# Designing an antibody Fv against F1RD40

The target is the protein with UniProt accession F1RD40, possibly a single domain of it.

Target sequence: FNISVQSGYEAISQELCVVTCLKDLTSVVDIKTSSRPAMIGSLTDGSTETFWESGDEDKNKTKSITISCVKGINASYVSVHVDNSRDIGNKVTSMIFLCGKAVEDLCRIKQIDLDSRHMGWVTSELPGGDHHVIKIELKGPENTLRVRQVKVLGWKEGESIKIAGQISASVAQQKNCEA

Starting Fv, numbered sequentially along each chain: VH: QVQLVQSGAEVKKPGASVKVSCKASGYTFTDYDINWVRQATGQGLEWMGWMNPYEGDTYYAQKFQGRVTMTRNTSISTAYMELSSLRSEDTAVYYCAREGWDYNYFDYWGQGTTVTVSS VL: QSVLTQPPSVSAAPGQKVTISCSGSSSNIGDNYVSWYQQLPGTAPKLLIYDNNKRPSGIPDRFSGSKSGTSATLGITGLQTGDEADYYCGTWDSSLSAGYVFGGGTKLTVL

The two are predicted to dock like this:
């Protein structure tokens, strides 16, 4: 569980997180990019030195990363790493997070705007329940843009649910841990 | 149910124009690009271009630049392809096809419209 | 003009397996998603595989797709006489005259 992902859990005690770990689900979800799918490995290799760069396959469409979860996989957070300080001609200045049951049935969760020097993770909490598709729409001032990592955190059905439930009731009184 | 229904067969003389219609139903017409693809008898598929119904912008294959115009009428969910200065080699079946949500693949196709160019 | 090369024909007996290749370049198959289309005689093409290896709803799992480098492959197992058709690969080509390209097509005969 890396520190970048935990930044969205500022109030969470590290001791309680050991018991109720959100899992890195990135290797068990399907990730699709709007263009240059040959570069998807750079999003999931655990390195912020590699990147996915959008291509002309996007045409006039909004550039995006789409994550699909199979039955039994429950995504709780999605995090995206960008580096506008290095990616001067490929900046990402806005991200819109959407989710739903299918690609054609997405609802906007939030928009996060980034300054032109942003470097680091951008994290969105996802609503619970029936969402099987997460889409991240990316905007920037240039014709192309770069993303350096994507992470999906959550839980698999039948894992840690009972532990998380017990700890969540206890954590609500403590205010310092969330599973 | 997604459906693309095209206009009927056309017979044209060289130098004329043809306009093929493609009426969409079963989905939100403005959310998906419409592509046009043709196929001469006994030949392969040839992509002609795409049209985005929301803004009406288009992109044409280089071979058809200057001869093809792709348009739409969003109020009746209908796409159009017009090919001008017809020649005998434009004799083909013309298909409209809906592009998948985010990526270049064609998930639903019209039944095809035969255009015959003969003198 | 097709920049994607497919064999003009392939054949196999019912119950057998067959593969259909599609060879391209870094600017098309290498960089972009590949799709496969089935065209039964006298009908419109039908999407068979998208995103290199995904099947739309209603396509049986005996159809499969894969991609390696600048080549893509359609696999068909348990061949049936109803599989006799023309098969086309397709992808975006990011070269100077960017656009969508199809392979020349492969006629599958089930003997």
């Amino acid at each position: 569980f890396n520190i970048s992902v935990q930044s969205g859990y500022e109030a969470i005690s590290q001791e309680l997180c050991v018991v109720t770990c959100l899992k890195d689900l990135t290797s068990v979800v399907d990730i699709k990019t709007s263009s240059r799918p040959a570069m998807i490995g750079s999003l999931t290799d655990g390195s912020t030195e590699t990147f996915w760069e959008s291509g002309d396959e996007d045409k006039n469409k909004t550039k995006s990363i789409t994550i699909s979860c199979v039955k039994g996989i429950n995504a709780s957070y999605v995090s995206v790493h960008v580096d506008n300080s290095r990616d001067i001609g490929n900046k990402v200045t806005s991200m819109i997070f959407l989710c739903g049951k299918a690609v054609e049935d997405l609802c906007r969760i939030k928009q996060i705007d980034l300054d032109s020097r942003h470097m680091g993770w951008v994290t969105s909490e996802l609503p619970g329940g029936d969402h099987h598709v997460i889409k991240i729409e990316l905007k920037g001032p240039e014709n192309t843009l770069r993303v350096r990592q994507v992470k999906v955190l959550g839980w698999k059905e039948g894992e840690s649910i009972k532990i998380a439930g017990q700890i969540s009731a206890s954590v609500a009184q403590q205010k310092n841990c969330e599973a | 149910q997604v459906q693309l229904v095209q206009s009927g067969a056309e017979v044209k003389k060289p130098g004329a124009s043809v306009k093929v219609s493609c009426k969409a139903s079963g989905y939100t017409f403005t959310d998906y690009d419409i592509n046009w693809v043709r196929q001469a008898t006994g030949q392969g598929l040839e992509w002609m271009g795409w049209m985005n119904p929301y803004e009406g912008d288009t992109y044409y294959a280089q071979k058809f630049q200057g001869r093809v115009t792709m348009t739409r009428n969003t109020s009746i969910s209908t796409a159009y392809m017009e090919l001008s200065s017809l020649r005998s080699e434009d004799t083909a079946v013309y298909y409209c096809a809906r592009e998948g949500w985010d990526y270049n693949y064609f998930d639903y196709w019209g039944q095809g419209t035969t255009v015959t160019v003969s003198s | 003009q097709s920049v994607l090369t497919q064999p003009p024909s392939v054949s196999a007996a019912p119950g057998q397996k067959v593969t259909i290749s599609c060879s391209g370049s870094s600017s098309n198959i290498g960089d972009n998603y590949v799709s496969w289309y089935q065209q039964l005689p006298g009908t419109a093409p039908k999407l068979l595989i998208y995103d290199n290896n995904k099947r739309p709803s209603g396509i049986p799992d005996r159809f499969s797709g894969s991609k390696s480098g600048t080549s893509a492959t359609l696999g068909i197992t348990g061949l049936q006489t109803g599989d006799e058709a023309d098969y086309y690969c397709g992808t975006w080509d990011s070269s100077l005259s960017a656009g969508y390209v199809f392979g020349g097509g492969t006629k599958l005969t089930v003997l």

All structures and outcomes here are computed predictions rather than measurements.

## Variant 1

Q: Would one expect VH E55S + VH W101Y + VH Y103W to bind less well than the starting design?

A: No, comparable binding is predicted, so the starting design remains the current lead. VH W103 loses the tyrosine's packing and backbone hydrogen bonds along target K32, T33 and S34, at no evident net cost. Either ring at VH 101 rests against target V103, and VH 55 makes no lasting contact.

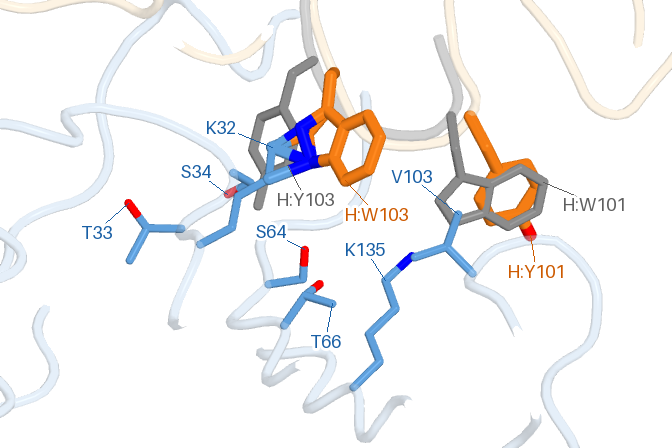
VH Y103W + VH W101Y near target K32, T33, S34 and V103, with old side chains gray, new ones orange and target residues blue. Dashes in these pictures mark polar contacts in a single prediction; the text goes by what most predictions agree on, which may be fewer bonds.

## Variant 2

Q: Does VH E55S + VH D102G + VH N104D hold the target more tightly?

A: Seemingly not; its predicted grip loosens greatly, and it is dropped. No reliable bound arrangement emerges. Previously, VH D102 formed a salt bridge with target K135, and VH N104 hydrogen-bonded to target K59 and the E57 backbone. Losing that bridge or placing an acid beside target E57 could each hurt.

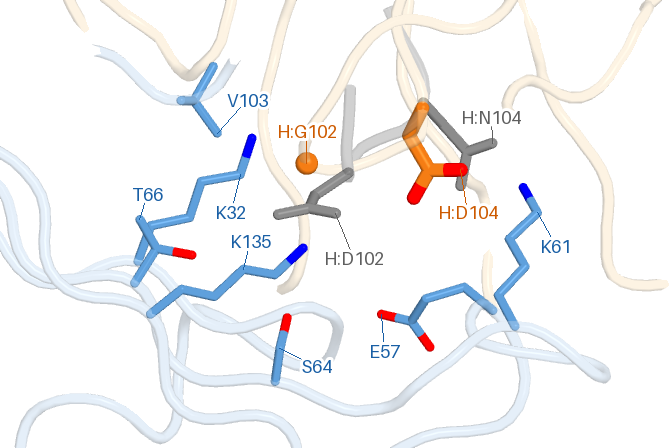
VH D102G + VH N104D near target K32, E57, K61 and K135.

## Variant 3

Q: Does VH E55S + VL L96Y compromise binding?

A: No, it strengthens predicted binding and becomes the current lead. Neither position steadily touches the target before or after, so the cause is unclear. Elsewhere, VH D102 switches its salt bridge from target K135 to K32, while VH Y103 trades contacts with target K32 and T33 for packing against K61.

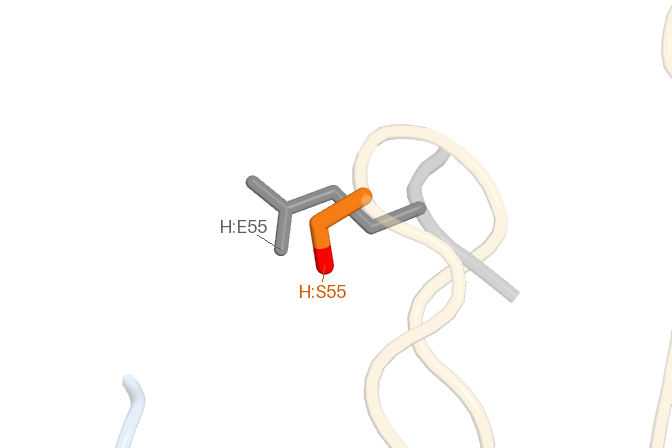
VH E55S, with no target residue close enough to draw.

## Variant 4

Q: If only improvements are worth keeping, does VH D31K + VL D51E + VL Y96L qualify?

A: It doesn't; predicted binding falls steeply, and the Fv cannot be placed with confidence. Of the mutated residues, only VL D51 engaged the target, through packing and a salt bridge with K32. The longer glutamate may fit poorly despite keeping the charge, though the other mutations could contribute.

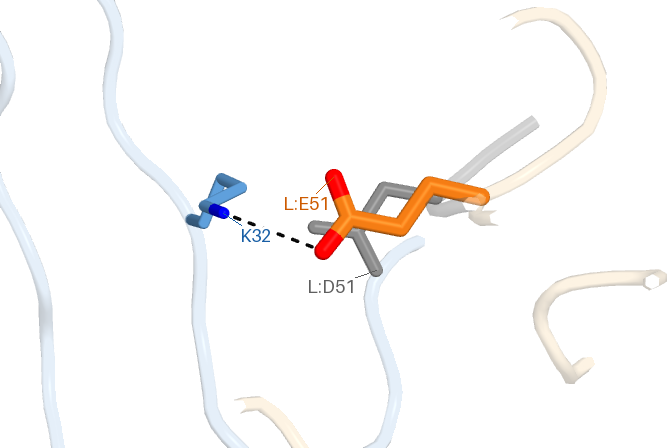
VL D51E beside target K32.

## Variant 5

Q: What's the binding verdict on VH Y105H + VL Y96L?

A: Indifferent: no real change is predicted, and the current lead stays. VH Y105 only grazed target K32, so histidine, which makes no lasting contact, seems to give up little. Neither residue at VL 96 engages the target.

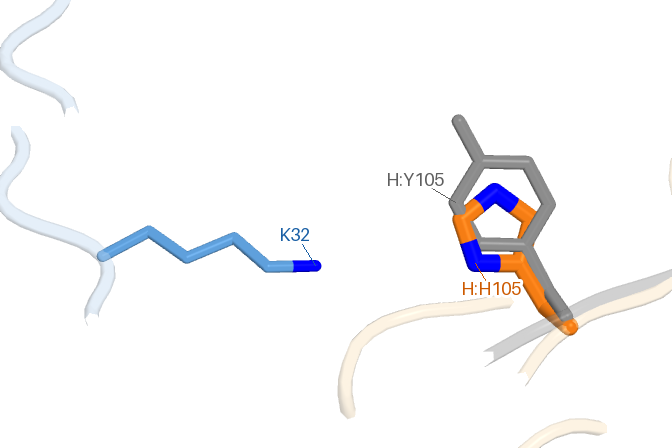
VH Y105H beside target K32.

## Variant 6

Q: Would one anticipate weaker binding from VH N52S + VL Y96L + VL A98G?

A: No, similar binding is expected, and the mutations are not kept. VL 98 skims target D56 with or without its methyl group, while the other positions have no steady partner on the target either way.

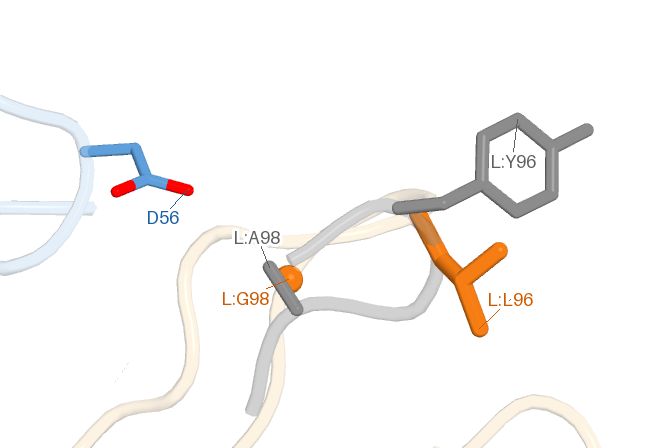
VL A98G + VL Y96L near target D56.

## Variant 7

Q: Does VH D31E + VL S94N + VL Y96L grip the target more firmly?

A: Apparently not; modelled binding is far weaker, with no trustworthy complex, and the current lead stands. VL S94 hydrogen-bonded to target D56, whereas the other mutated residues had no steady contact. Asparagine may be too large to replace that small hydroxyl, although its effect is not isolated.

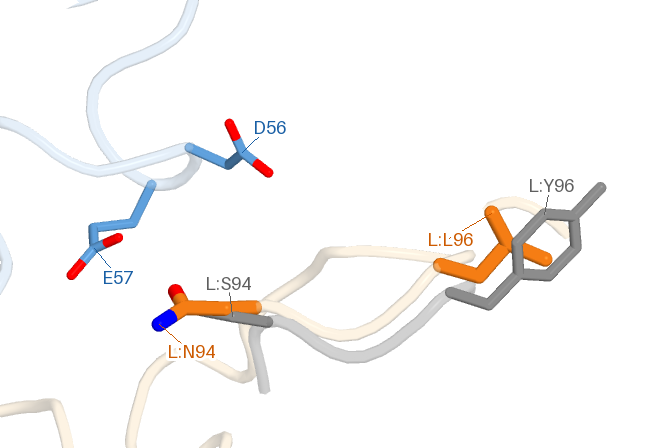
VL S94N + VL Y96L near target D56 and E57.

## Variant 8

Q: Is binding compromised by VH S55T + VL D31E + VL Y96L?

A: No, predicted binding is intact but no better, so the variant is set aside. VL D31 lightly brushed target R36, P37 and A38. Glutamate forms a salt bridge with target R36 but also approaches the acidic D56, so attraction and repulsion may cancel. The other positions stay unengaged.

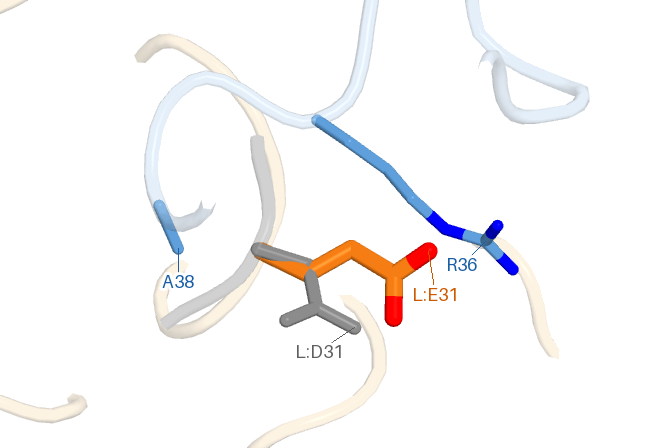
VL D31E near target R36 and A38.

## Variant 9

Q: With a budget only for improvements, does VH Y105A + VH Y108I + VL Y96L qualify?

A: It does; predicted binding rises greatly, making this the current lead. None of the new residues steadily contacts the target, and the light touch of VH Y105 on target K32 disappears.

Removing bulky rings may let the loops settle differently. VH D102 returns from target K32 to K135, VH N104 gains a hydrogen bond to target K61, and VL Y33 packs against target E57, although VH D33 loses a salt bridge to target K61. No single mutation can take the credit.

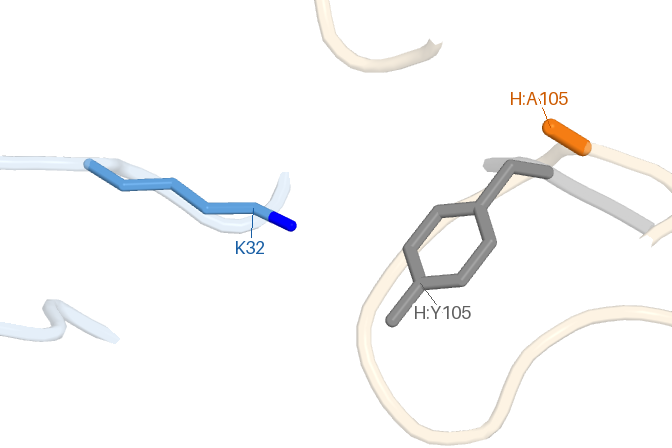
VH Y105A beside target K32.

## Variant 10

Q: What's the verdict on VH G100R + VH A105Y + VH I108Y?

A: Unfavorable: much weaker binding is predicted, and the current lead stays. VH G100 only skimmed target K61, whereas arginine makes a backbone hydrogen bond to it and leans on target V103. However, VH W101, D102 and N104 lose contacts with target E104, K32 and K61, respectively. The arginine, the restored tyrosines or both may crowd the loop, though neither tyrosine steadily touches the target.

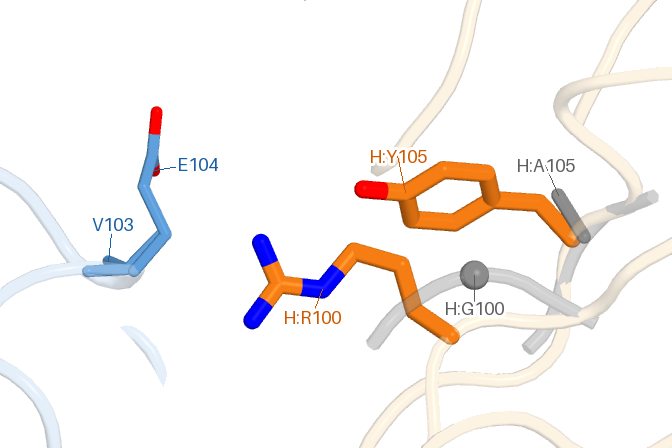
VH G100R + VH A105Y near target V103 and E104.

## Variant 11

Q: Would one expect VH W101L + VL N32K to bind less well than the current lead?

A: No, slightly better binding is predicted, and both mutations are carried forward. VL K32 keeps the asparagine's packing against target E57 and adds salt bridges to target D56 and E57, a plausible benefit of putting a base beside acids.

Some costs may limit the gain. The lysine sits near the positive target R36, and VH L101 gives up the tryptophan's packing against target V103 and E104, merely grazing K61.

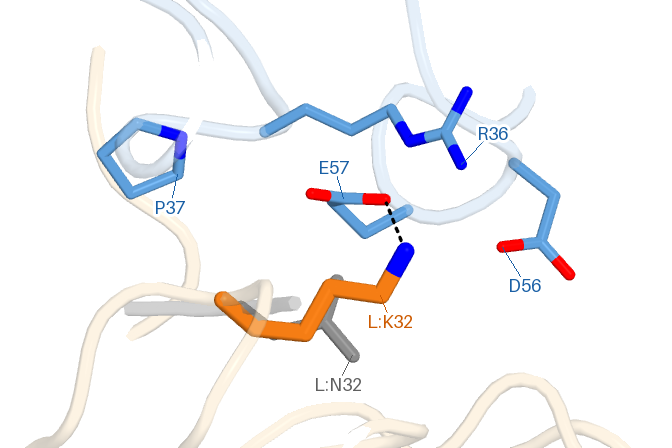
VL N32K among target R36, P37, D56 and E57.

## Variant 12

Q: Does VH N104P hold on to the target more tightly?

A: Seemingly not; its predicted grip stays similar, so asparagine is retained. In the current lead, VH N104 only brushes target E57 and K61, which may explain why proline is tolerated without a steady contact. Neighboring VH Y103 also loses its backbone hydrogen bond to target K61, with no clear penalty.

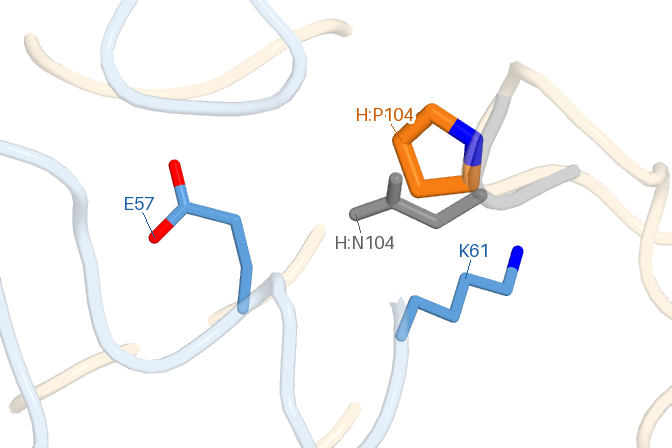
VH N104P near target E57 and K61.

## Variant 13

Q: Does VH L101F + VL S35H + VL Y100V impair binding?

A: No, computed binding holds level, and the current lead is unchanged. VH F101 adds only a faint touch on target V103, and neither VL position engages the target. Elsewhere, new hydrogen bonds from VH N52 and D57 to target N60 may help offset losses, including VL D51's packing against target K32.

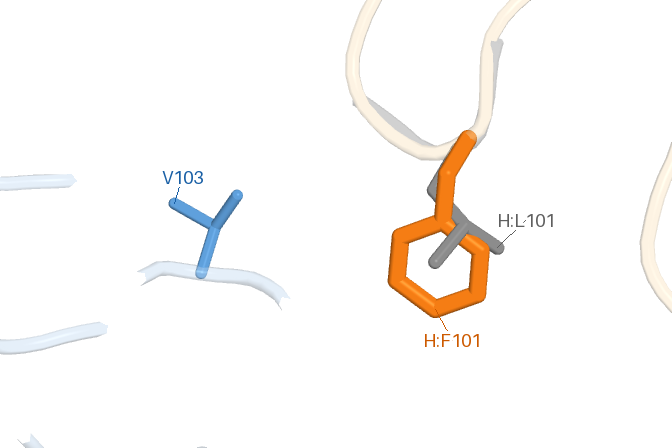
VH L101F beside target V103.

## Variant 14

Q: If a variant must improve binding to earn its place, does VH S55H qualify?

A: It doesn't; predicted binding is flat. The serine just reaches target N60, and histidine finds no steady partner, suggesting that this position lies at the rim of the interface.

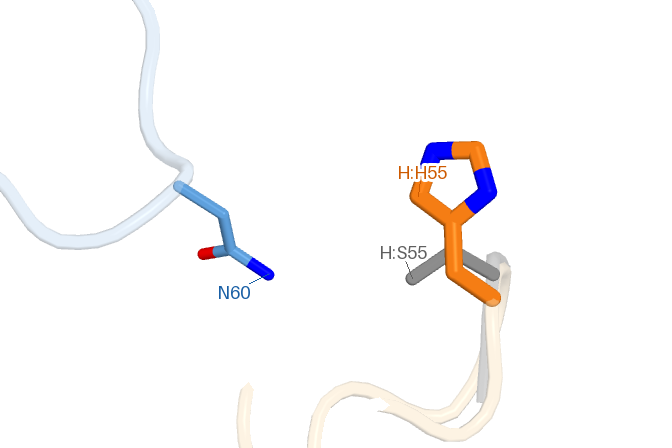
VH S55H near target N60.

## Variant 15

Q: What's the binding verdict on VH I108Y + VL S35H?

A: Indifferent: the prediction shows no real change, and the current lead stays. Neither position steadily contacts the target before or after. Tyrosine's harmless return at VH 108, together with VL Y96L appearing in earlier neutral variants, suggests that VH Y105A mattered most in variant 9, though it is never tested alone.

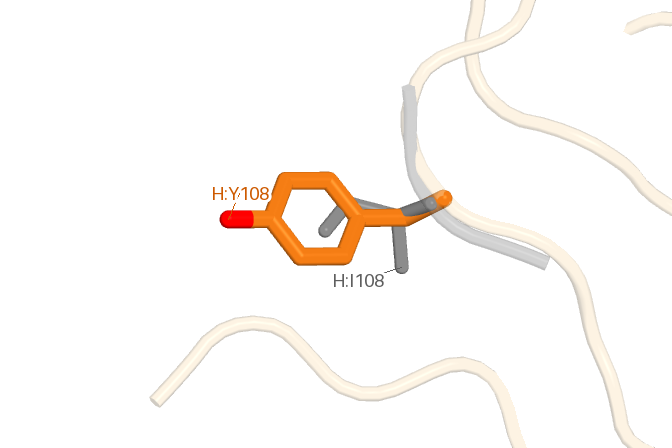
VH I108Y, with no target residue close enough to draw.

## What the predictions favor

The best design is variant 11, predicted to bind far better than the start, with a confidently modelled interface. It carries VH E55S + VH W101L + VH Y105A + VH Y108I + VL N32K.

Final Fv: VH: QVQLVQSGAEVKKPGASVKVSCKASGYTFTDYDINWVRQATGQGLEWMGWMNPYSGDTYYAQKFQGRVTMTRNTSISTAYMELSSLRSEDTAVYYCAREGLDYNAFDIWGQGTTVTVSS VL: QSVLTQPPSVSAAPGQKVTISCSGSSSNIGDKYVSWYQQLPGTAPKLLIYDNNKRPSGIPDRFSGSKSGTSATLGITGLQTGDEADYYCGTWDSSLSAGYVFGGGTKLTVL

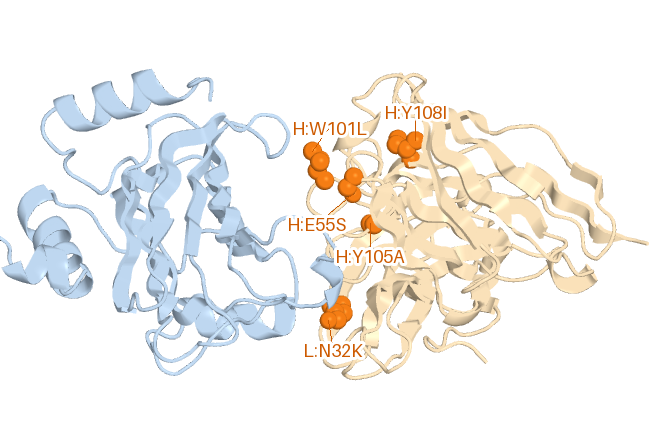
The whole final complex, with the target pale blue, the binder pale orange and side chains that differ from the start as orange spheres.

The predictions favor a binder that complements this target's charges. Acids meet its basic residues: VH D33 pairs with target K59, VH E99 with target K59 and K61, VH D102 with target K135, VL D31 with target R36, and VL D51 with target K32. Lysines meet its acids, with VL K54 at target D30 and VL K32 at target D56 and E57.

Aromatic rings supply packing: VH W50 against target K59 and N60, VL Y33 against target T33 and P37, and VL W92 against target D56, E57 and K59. The small VL S94 hydrogen-bonds to target D56. Small residues also appear preferable at VH 100 and 105, while VH 55 and 101 accept several side chains.

The predictions argue against removing the acid at VH 102, adding one at VH 104, enlarging VL D51 or S94, or adding bulk at VH 100 and 105 together. Each warning is an inference from variants carrying several mutations.